Interviewer: The target is killer cell lectin-like receptor subfamily G member 1, from Archelosauria.

Target sequence: MGYDGRCYYFSNGTRNWNESLEFCSSLDASLVIIKTKSDLEIINRYKEHFYYWIGLAKGAEGWRWVDGSPFTNDIITLENEAPNLNCGYLNTEKIVTIACESLRRWICIRDVNPTFGPSRAAS

Starting antibody Fv, numbered sequentially along each chain: VH: DVQLVESGGGLVQPGGSRKLSCAASGFTFSKKFMHWVRQAPEKGLEWVAYIYTSNRFIYYADTVKGRFTISRDNPKNTLFLQMTSLRSEDTAMYYCARHGVKGMIGHEFLDVWGAGTTVTVSS VL: DIQLTQSPASLAVSLGQRVTISCRASESINDGGNNELQWYQQKPGQPPKLLIYAASNLHSGVPARFSGSGSGTDFSLNIHPVEEDDIAMYFCQQHHGHSWTFGGGTKLEIK

This is the structural model for those sequences.
Amino acid sequence: MGYDGRCYYFSNGTRNWNESLEFCSSLDASLVIIKTKSDLEIINRYKEHFYYWIGLAKGAEGWRWVDGSPFTNDIITLENEAPNLNCGYLNTEKIVTIACESLRRWICIRDVNPTFGPSRAAS
Amino acid sequence: DVQLVESGGGLVQPGGSRKLSCAASGFTFSKKFMHWVRQAPEKGLEWVAYIYTSNRFIYYADTVKGRFTISRDNPKNTLFLQMTSLRSEDTAMYYCARHGVKGMIGHEFLDVWGAGTTVTVSS
Amino acid sequence: DIQLTQSPASLAVSLGQRVTISCRASESINDGGNNELQWYQQKPGQPPKLLIYAASNLHSGVPARFSGSGSGTDFSLNIHPVEEDDIAMYFCQQHHGHSWTFGGGTKLEIK
């Protein structure tokens, strides 16, 4: 389903975080990144009661989205940080940290078309 | 055109080994999960194994675990099935198949199949 | 693993008639409200070909005389009207986790 030139995939089954990342890559997509409140609103509209892996993991440089950008808590907050809980899934309100080997549904995102700036867009 | 071509079948003695190849063309092989499925003479289909886009995530049917190894060489657009400790019940036509995904939910299926190569295990 | 039982194992019908092929799962395959059951056709001497995905969705290029239905544990493939080109084996398939399974197959012949 496309929104603003993006296509979302909400998985039906469960996989661990790294399997989910590679699954998304096979569709020319990535695990979803939440950069705006609008992103979060779209996701919450369609995920119903399930909890999903998102493209957030902890590495040597701290928590980062899969595009390399650092996590900030401007839009959404982390819950349950502990050693070896290095991957994030989205619950109703927050990102919850958990072991990357855990099995969860996942969300992929892909840019379907190049988006033109507002001055170039035509309806 | 999308095409899968299996090779490497033939006659082999029980306890022997054989390596099958599947040459892919007409699509981006490195972005697709791939499967092996077999069919004994006058019998139904039996799933054998599948592999993600790299040699990292690999899964086997219980009937072949420990004896068969699936692998891929993405630069050469080739999928492999290394079979060892062959038994008479491994006699079958072996198909390679491409993992397809469709829709927002990401429904998964086998959308492209090769013509197959026959392995005959006989004393 | 989920076992798939197809019935009948074989049947012969006259051209133009309706065929219903059944596939029963040993456990519900309703995963998240979606029935992840596929149907494949295998004509004599040919590899299998996808007909239906997710119980009821027609794969691209498949004639509309094929349809699928069902949910949970009970699924059906319908062919109406049956044409000579439909002589084939038909297999249902599901996956659970990383394990893929096929039904035993149904052979369709024309009287």

Designer: All structures and binding changes here are computational predictions, not experimental observations.

Interviewer: What does heavy-chain p.Arg56Thr do? This CDR-H2 arginine only grazes the target's Asn18 and Glu22.

Designer: Predicted binding is essentially unchanged, so the starting antibody remains the working design. Thr56 hydrogen-bonds to Glu22, but that glutamate already has antibody partners, and another may add little.

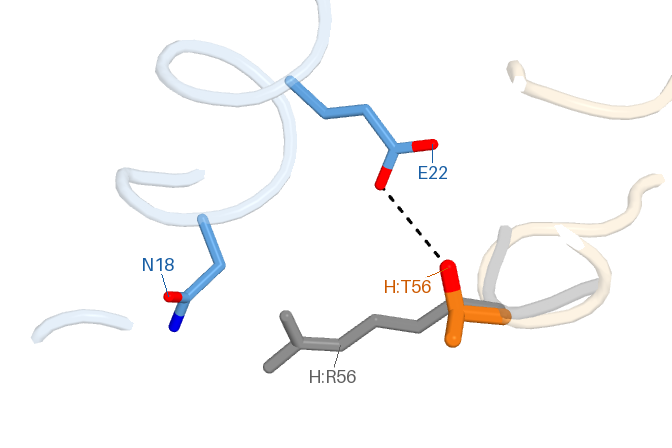
Heavy-chain p.Arg56Thr beside Asn18 and Glu22, with the old side chain gray, the new one orange and target residues blue. Each close-up shows one of several predicted models, with close polar atoms joined by dashes; the description keeps to bonds found in a majority of the models.

Interviewer: And heavy-chain p.Gly106Ser, where the CDR-H3 glycine makes no steady contact?

Designer: That is a predicted gain, and it joins the working design. Ser106 rests against Phe23 on a target helix, probably filling space that glycine leaves empty.

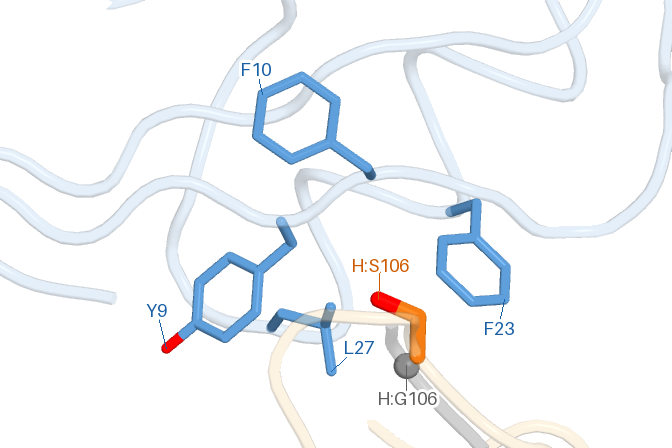
Heavy-chain p.Gly106Ser with the target's Tyr9, Phe10, Phe23 and Leu27.

Interviewer: Nearby, Gly103 just brushes the target's Tyr9. How does heavy-chain p.Gly103Phe fare?

Designer: It is predicted to bind worse and is dropped. The ring reaches the target's Cys7, Tyr8, Tyr9, Leu27 and Arg110, but the antibody shifts. Heavy-chain Met104 loses its backbone hydrogen bond with target Phe10, and Ser106 moves from Phe23 to Tyr9. The added packing apparently cannot repay that disruption.

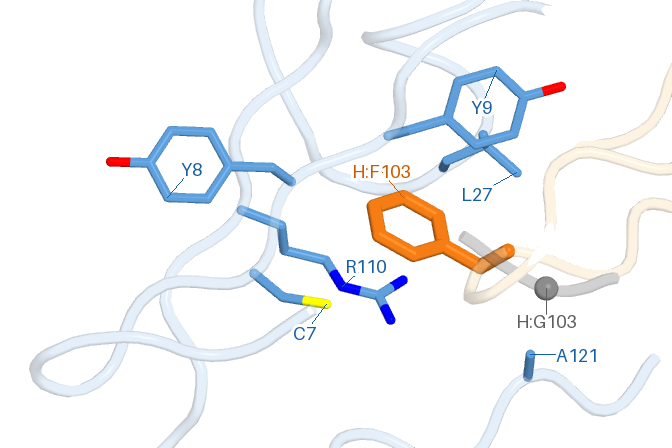
Heavy-chain p.Gly103Phe with target residues including Tyr8, Tyr9, Leu27 and Arg110.

Interviewer: Take heavy-chain p.Phe33Asp/p.Tyr52Trp. Phe33, in CDR-H1, lies against the target's Phe23 and Ser26. Tyr52, in CDR-H2, hydrogen-bonds to its Arg15 and packs along Arg15, Glu19 and Glu22.

Designer: The pair is predicted to destabilize the complex severely and is rejected. No reliable binding geometry emerges. Aspartate puts charge where a ring suited Phe23, and tryptophan may crowd the helix, but their effects cannot be separated.

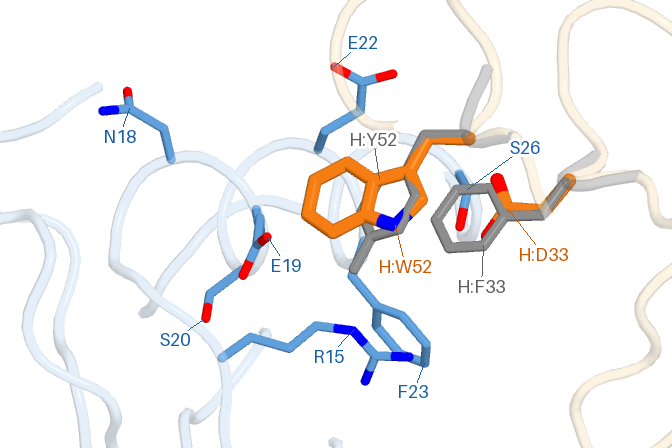
Heavy-chain p.Phe33Asp/p.Tyr52Trp laid onto the earlier design's pose, near target Arg15, Glu19, Glu22, Phe23 and Ser26.

Interviewer: What about heavy-chain p.Lys31Gly/p.Tyr52Thr? Besides changing that tyrosine, it replaces a CDR-H1 lysine that hydrogen-bonds to target Ser25 and forms a salt bridge with Asp28.

Designer: This is a far poorer predicted binder, so neither stays. Gly31 merely skims Ser26, while Thr52 touches Glu19 and bonds to Glu22 but misses Arg15. Heavy-chain Tyr50 and Tyr59 gain contacts with Glu19, yet heavy-chain Ser54 loses its backbone bond to Glu22, and light-chain His98 lets go of Arg15 and Glu19. Both the missing salt bridge and the rearranged polar network could contribute.

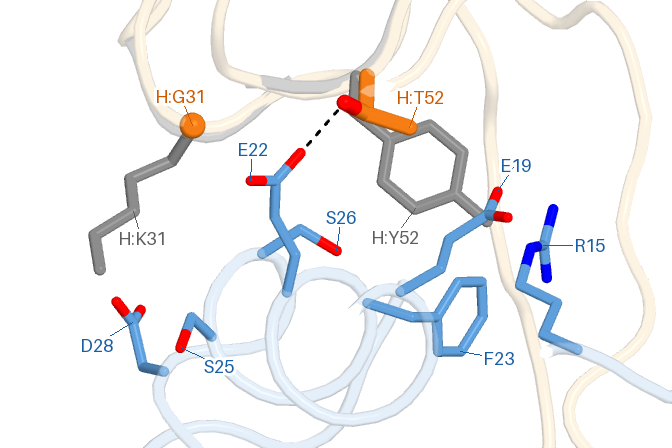
Heavy-chain p.Lys31Gly/p.Tyr52Thr with the target's Arg15, Glu19, Glu22, Ser25, Ser26 and Asp28.

Interviewer: Lys102 in CDR-H3 has no steady target partner. What happens with heavy-chain p.Lys102Arg?

Designer: The prediction hardly moves, and lysine stays. Arginine keeps the charge and likewise finds no partner.

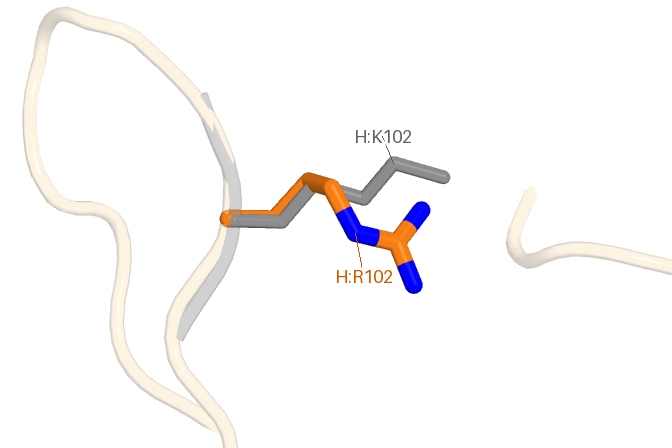
Heavy-chain p.Lys102Arg, with no target residue close enough to be drawn.

Interviewer: And heavy-chain p.Phe33Arg, replacing the ring against target Phe23 and Ser26?

Designer: A large predicted loss rules it out. The model cannot place the antibody with confidence. This substitution stands alone, so position 33 itself matters, probably because a charged side chain is a poor replacement for aromatic packing.

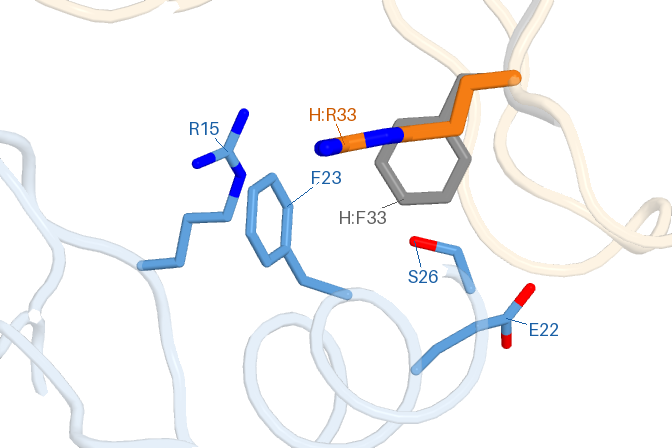
Heavy-chain p.Phe33Arg laid onto the earlier design's pose, near target Arg15, Glu22, Phe23 and Ser26.

Interviewer: How about heavy-chain p.Ile105Leu? This CDR-H3 isoleucine lightly touches the target's Phe10 and Asn12.

Designer: Expected binding is about the same, and isoleucine remains. Leucine brushes those residues and Ser11. With such slight contact, the side chain's branching seems unimportant.

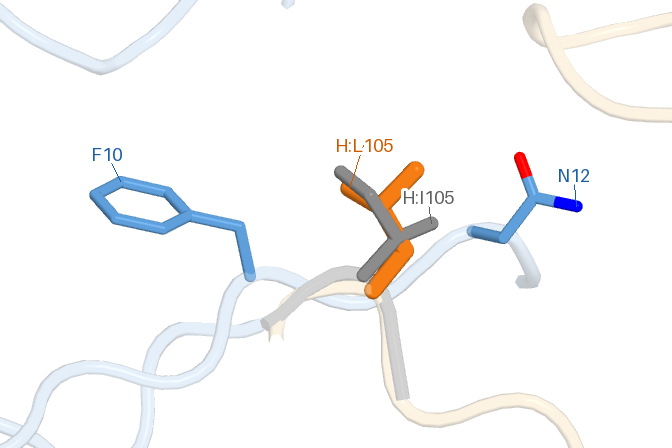
Heavy-chain p.Ile105Leu beside the target's Phe10 and Asn12.

Interviewer: In CDR-L1, Asp31 forms a salt bridge with target Arg105. What does light-chain p.Asp31Tyr do?

Designer: It is expected to be a stronger binder and becomes the working design. Tyr31 gives up the salt bridge and only grazes Asn12 and Arg105, so the contacts don't explain the gain. Possibly the charge pair offers little once the cost of shedding water is counted.

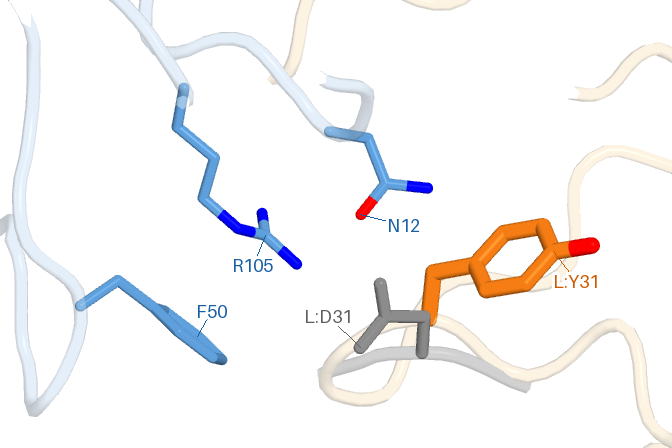
Light-chain p.Asp31Tyr with the target's Asn12, Phe50 and Arg105.

Interviewer: Glu108 in CDR-H3 also forms a salt bridge, with target Arg15, and leans on Phe23. What comes of heavy-chain p.Glu108Trp?

Designer: It is predicted to bind far worse, so glutamate stays. There is no dependable model of the complex. Tryptophan removes Arg15's countercharge and adds bulk among closely set residues, and either could be costly.

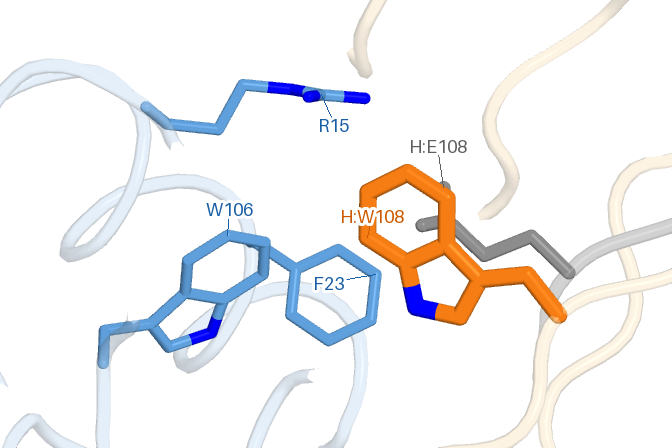
Heavy-chain p.Glu108Trp with the target's Arg15, Phe23 and Trp106.

Interviewer: Consider heavy-chain p.Thr53Leu/p.Ser106Trp. Thr53, in CDR-H2, bonds to target Glu22 through backbone and side chain and touches Ser26. Ser106 now shares a backbone hydrogen bond with Phe10 as well as meeting Phe23.

Designer: The predicted loss is large, and the variant is discarded. Its placement is too uncertain to read contacts from. Leucine lacks the hydroxyl that serves Glu22, and tryptophan may overfill the space by Phe23; either or both could be responsible.

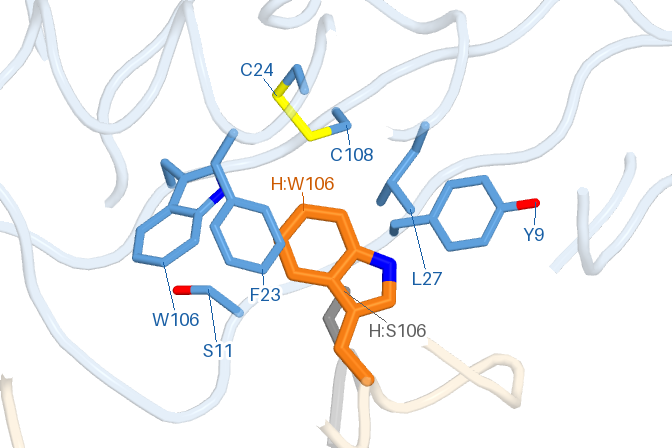
Heavy-chain p.Ser106Trp with target residues including Tyr9, Ser11, Phe23 and Leu27.

Interviewer: Heavy-chain p.Tyr52Phe removes the hydroxyl that bonds to target Arg15. With what effect?

Designer: Predicted binding holds level, and the working design keeps tyrosine. Phe52 still lies along Arg15, Glu19 and Glu22, suggesting that the hydrogen bond is dispensable while the packing remains.

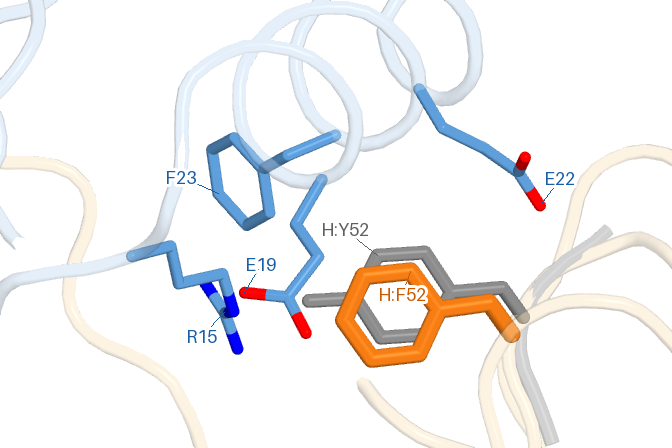
Heavy-chain p.Tyr52Phe with the target's Arg15, Glu19, Glu22 and Phe23.

Interviewer: And heavy-chain p.Tyr50Leu/p.Glu108Asp? Tyr50, in CDR-H2, hydrogen-bonds to target Arg15, the salt-bridge partner of Glu108.

Designer: This is expected to be a much weaker binder and is set aside. No trustworthy arrangement appears. Leucine cannot make tyrosine's bond, and aspartate keeps the charge but may fall short. Neither can be blamed alone, though both point to Arg15.

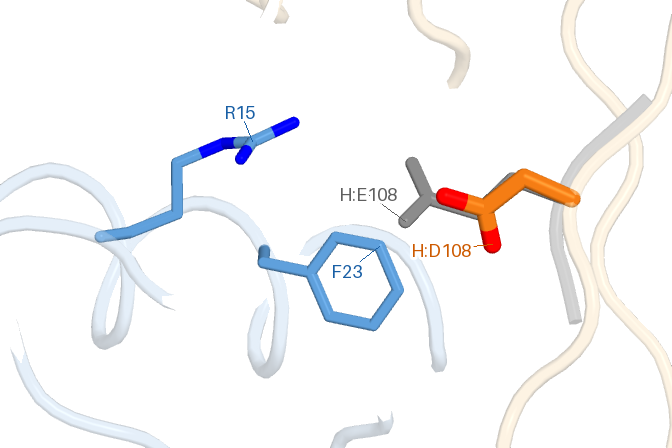
Heavy-chain p.Glu108Asp with the target's Arg15 and Phe23.

Interviewer: What of heavy-chain p.Tyr52Gln/p.Ser54Arg? It replaces the ring along Arg15, Glu19 and Glu22, plus a CDR-H2 serine bonded to Glu22 by backbone and side chain.

Designer: The pair is neutral in the predictions and is not adopted. Gln52 hydrogen-bonds to Arg15, Glu22 and the Glu19 backbone, while Arg54 forms a salt bridge with Glu22. Heavy-chain Thr53 gains packing on Glu22, but it and Phe33 lose Ser26. New polar contacts seem to balance the lost ones, so position 52 need not always be aromatic.

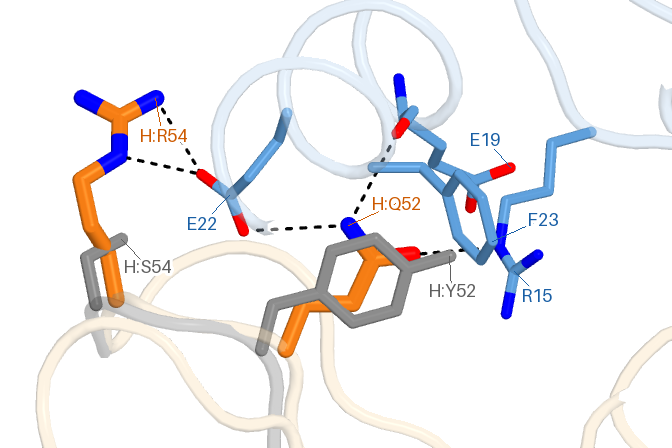
Heavy-chain p.Tyr52Gln/p.Ser54Arg with the target's Arg15, Glu19, Glu22 and Phe23.

Interviewer: How does heavy-chain p.Lys102Arg/p.Ser106Leu fare? Lys102 still has no steady partner, and Ser106 contacts target Phe10 and Phe23.

Designer: It is predicted to stabilize the complex, and both substitutions are carried forward. Leu106 keeps the backbone bond to Phe10 and nestles against Tyr9, Phe10, Ser11, Phe23 and Leu27. Arg102 still contacts nothing steadily and was neutral alone, so the gain probably comes from leucine filling this largely hydrophobic hollow between strand and helix.

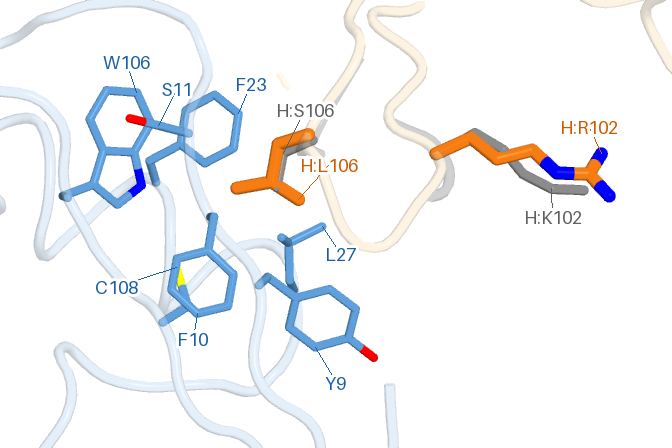
Heavy-chain p.Lys102Arg/p.Ser106Leu with target residues including Tyr9, Phe10, Ser11, Phe23 and Leu27.

Interviewer: Which design comes out best overall?

Designer: That one, carrying heavy-chain p.Lys102Arg/p.Gly106Leu and light-chain p.Asp31Tyr relative to the start. It is a far better predicted binder, with a confidently modelled interface.

Final sequence: VH: DVQLVESGGGLVQPGGSRKLSCAASGFTFSKKFMHWVRQAPEKGLEWVAYIYTSNRFIYYADTVKGRFTISRDNPKNTLFLQMTSLRSEDTAMYYCARHGVRGMILHEFLDVWGAGTTVTVSS VL: DIQLTQSPASLAVSLGQRVTISCRASESINYGGNNELQWYQQKPGQPPKLLIYAASNLHSGVPARFSGSGSGTDFSLNIHPVEEDDIAMYFCQQHHGHSWTFGGGTKLEIK

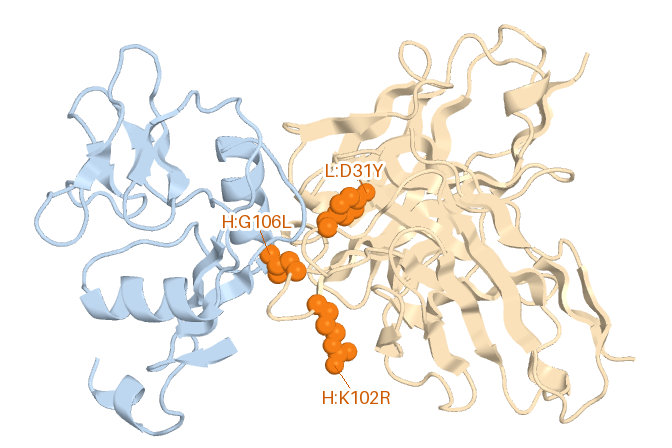
The final complex, with the target pale blue, the antibody pale orange and side chains that differ from the start as orange spheres.

Interviewer: So what does this target want from a binder?

Designer: The predictions favor hydrophobic cover around the target's Phe23: an aromatic ring at heavy-chain 33 and a medium-sized aliphatic side chain at 106, with the backbones of 104 and 106 bonded to target Phe10. They favor keeping heavy-chain Glu108 and Tyr50 on Arg15, and polar partners for Glu22 at heavy-chain 53 and 54. Heavy-chain Lys31 is prudent to retain for Asp28, though its contribution is never isolated.

Heavy-chain 52 accepts phenylalanine, or glutamine alongside Arg54, and heavy-chain 56, 102 and 105 tolerate the substitutions tried. At light-chain 31, tyrosine is preferred to aspartate. The predictions argue against charge at heavy-chain 33, a bulky ring at 103 or 108, and extra contacts that displace CDR-H3 from the target's Phe10.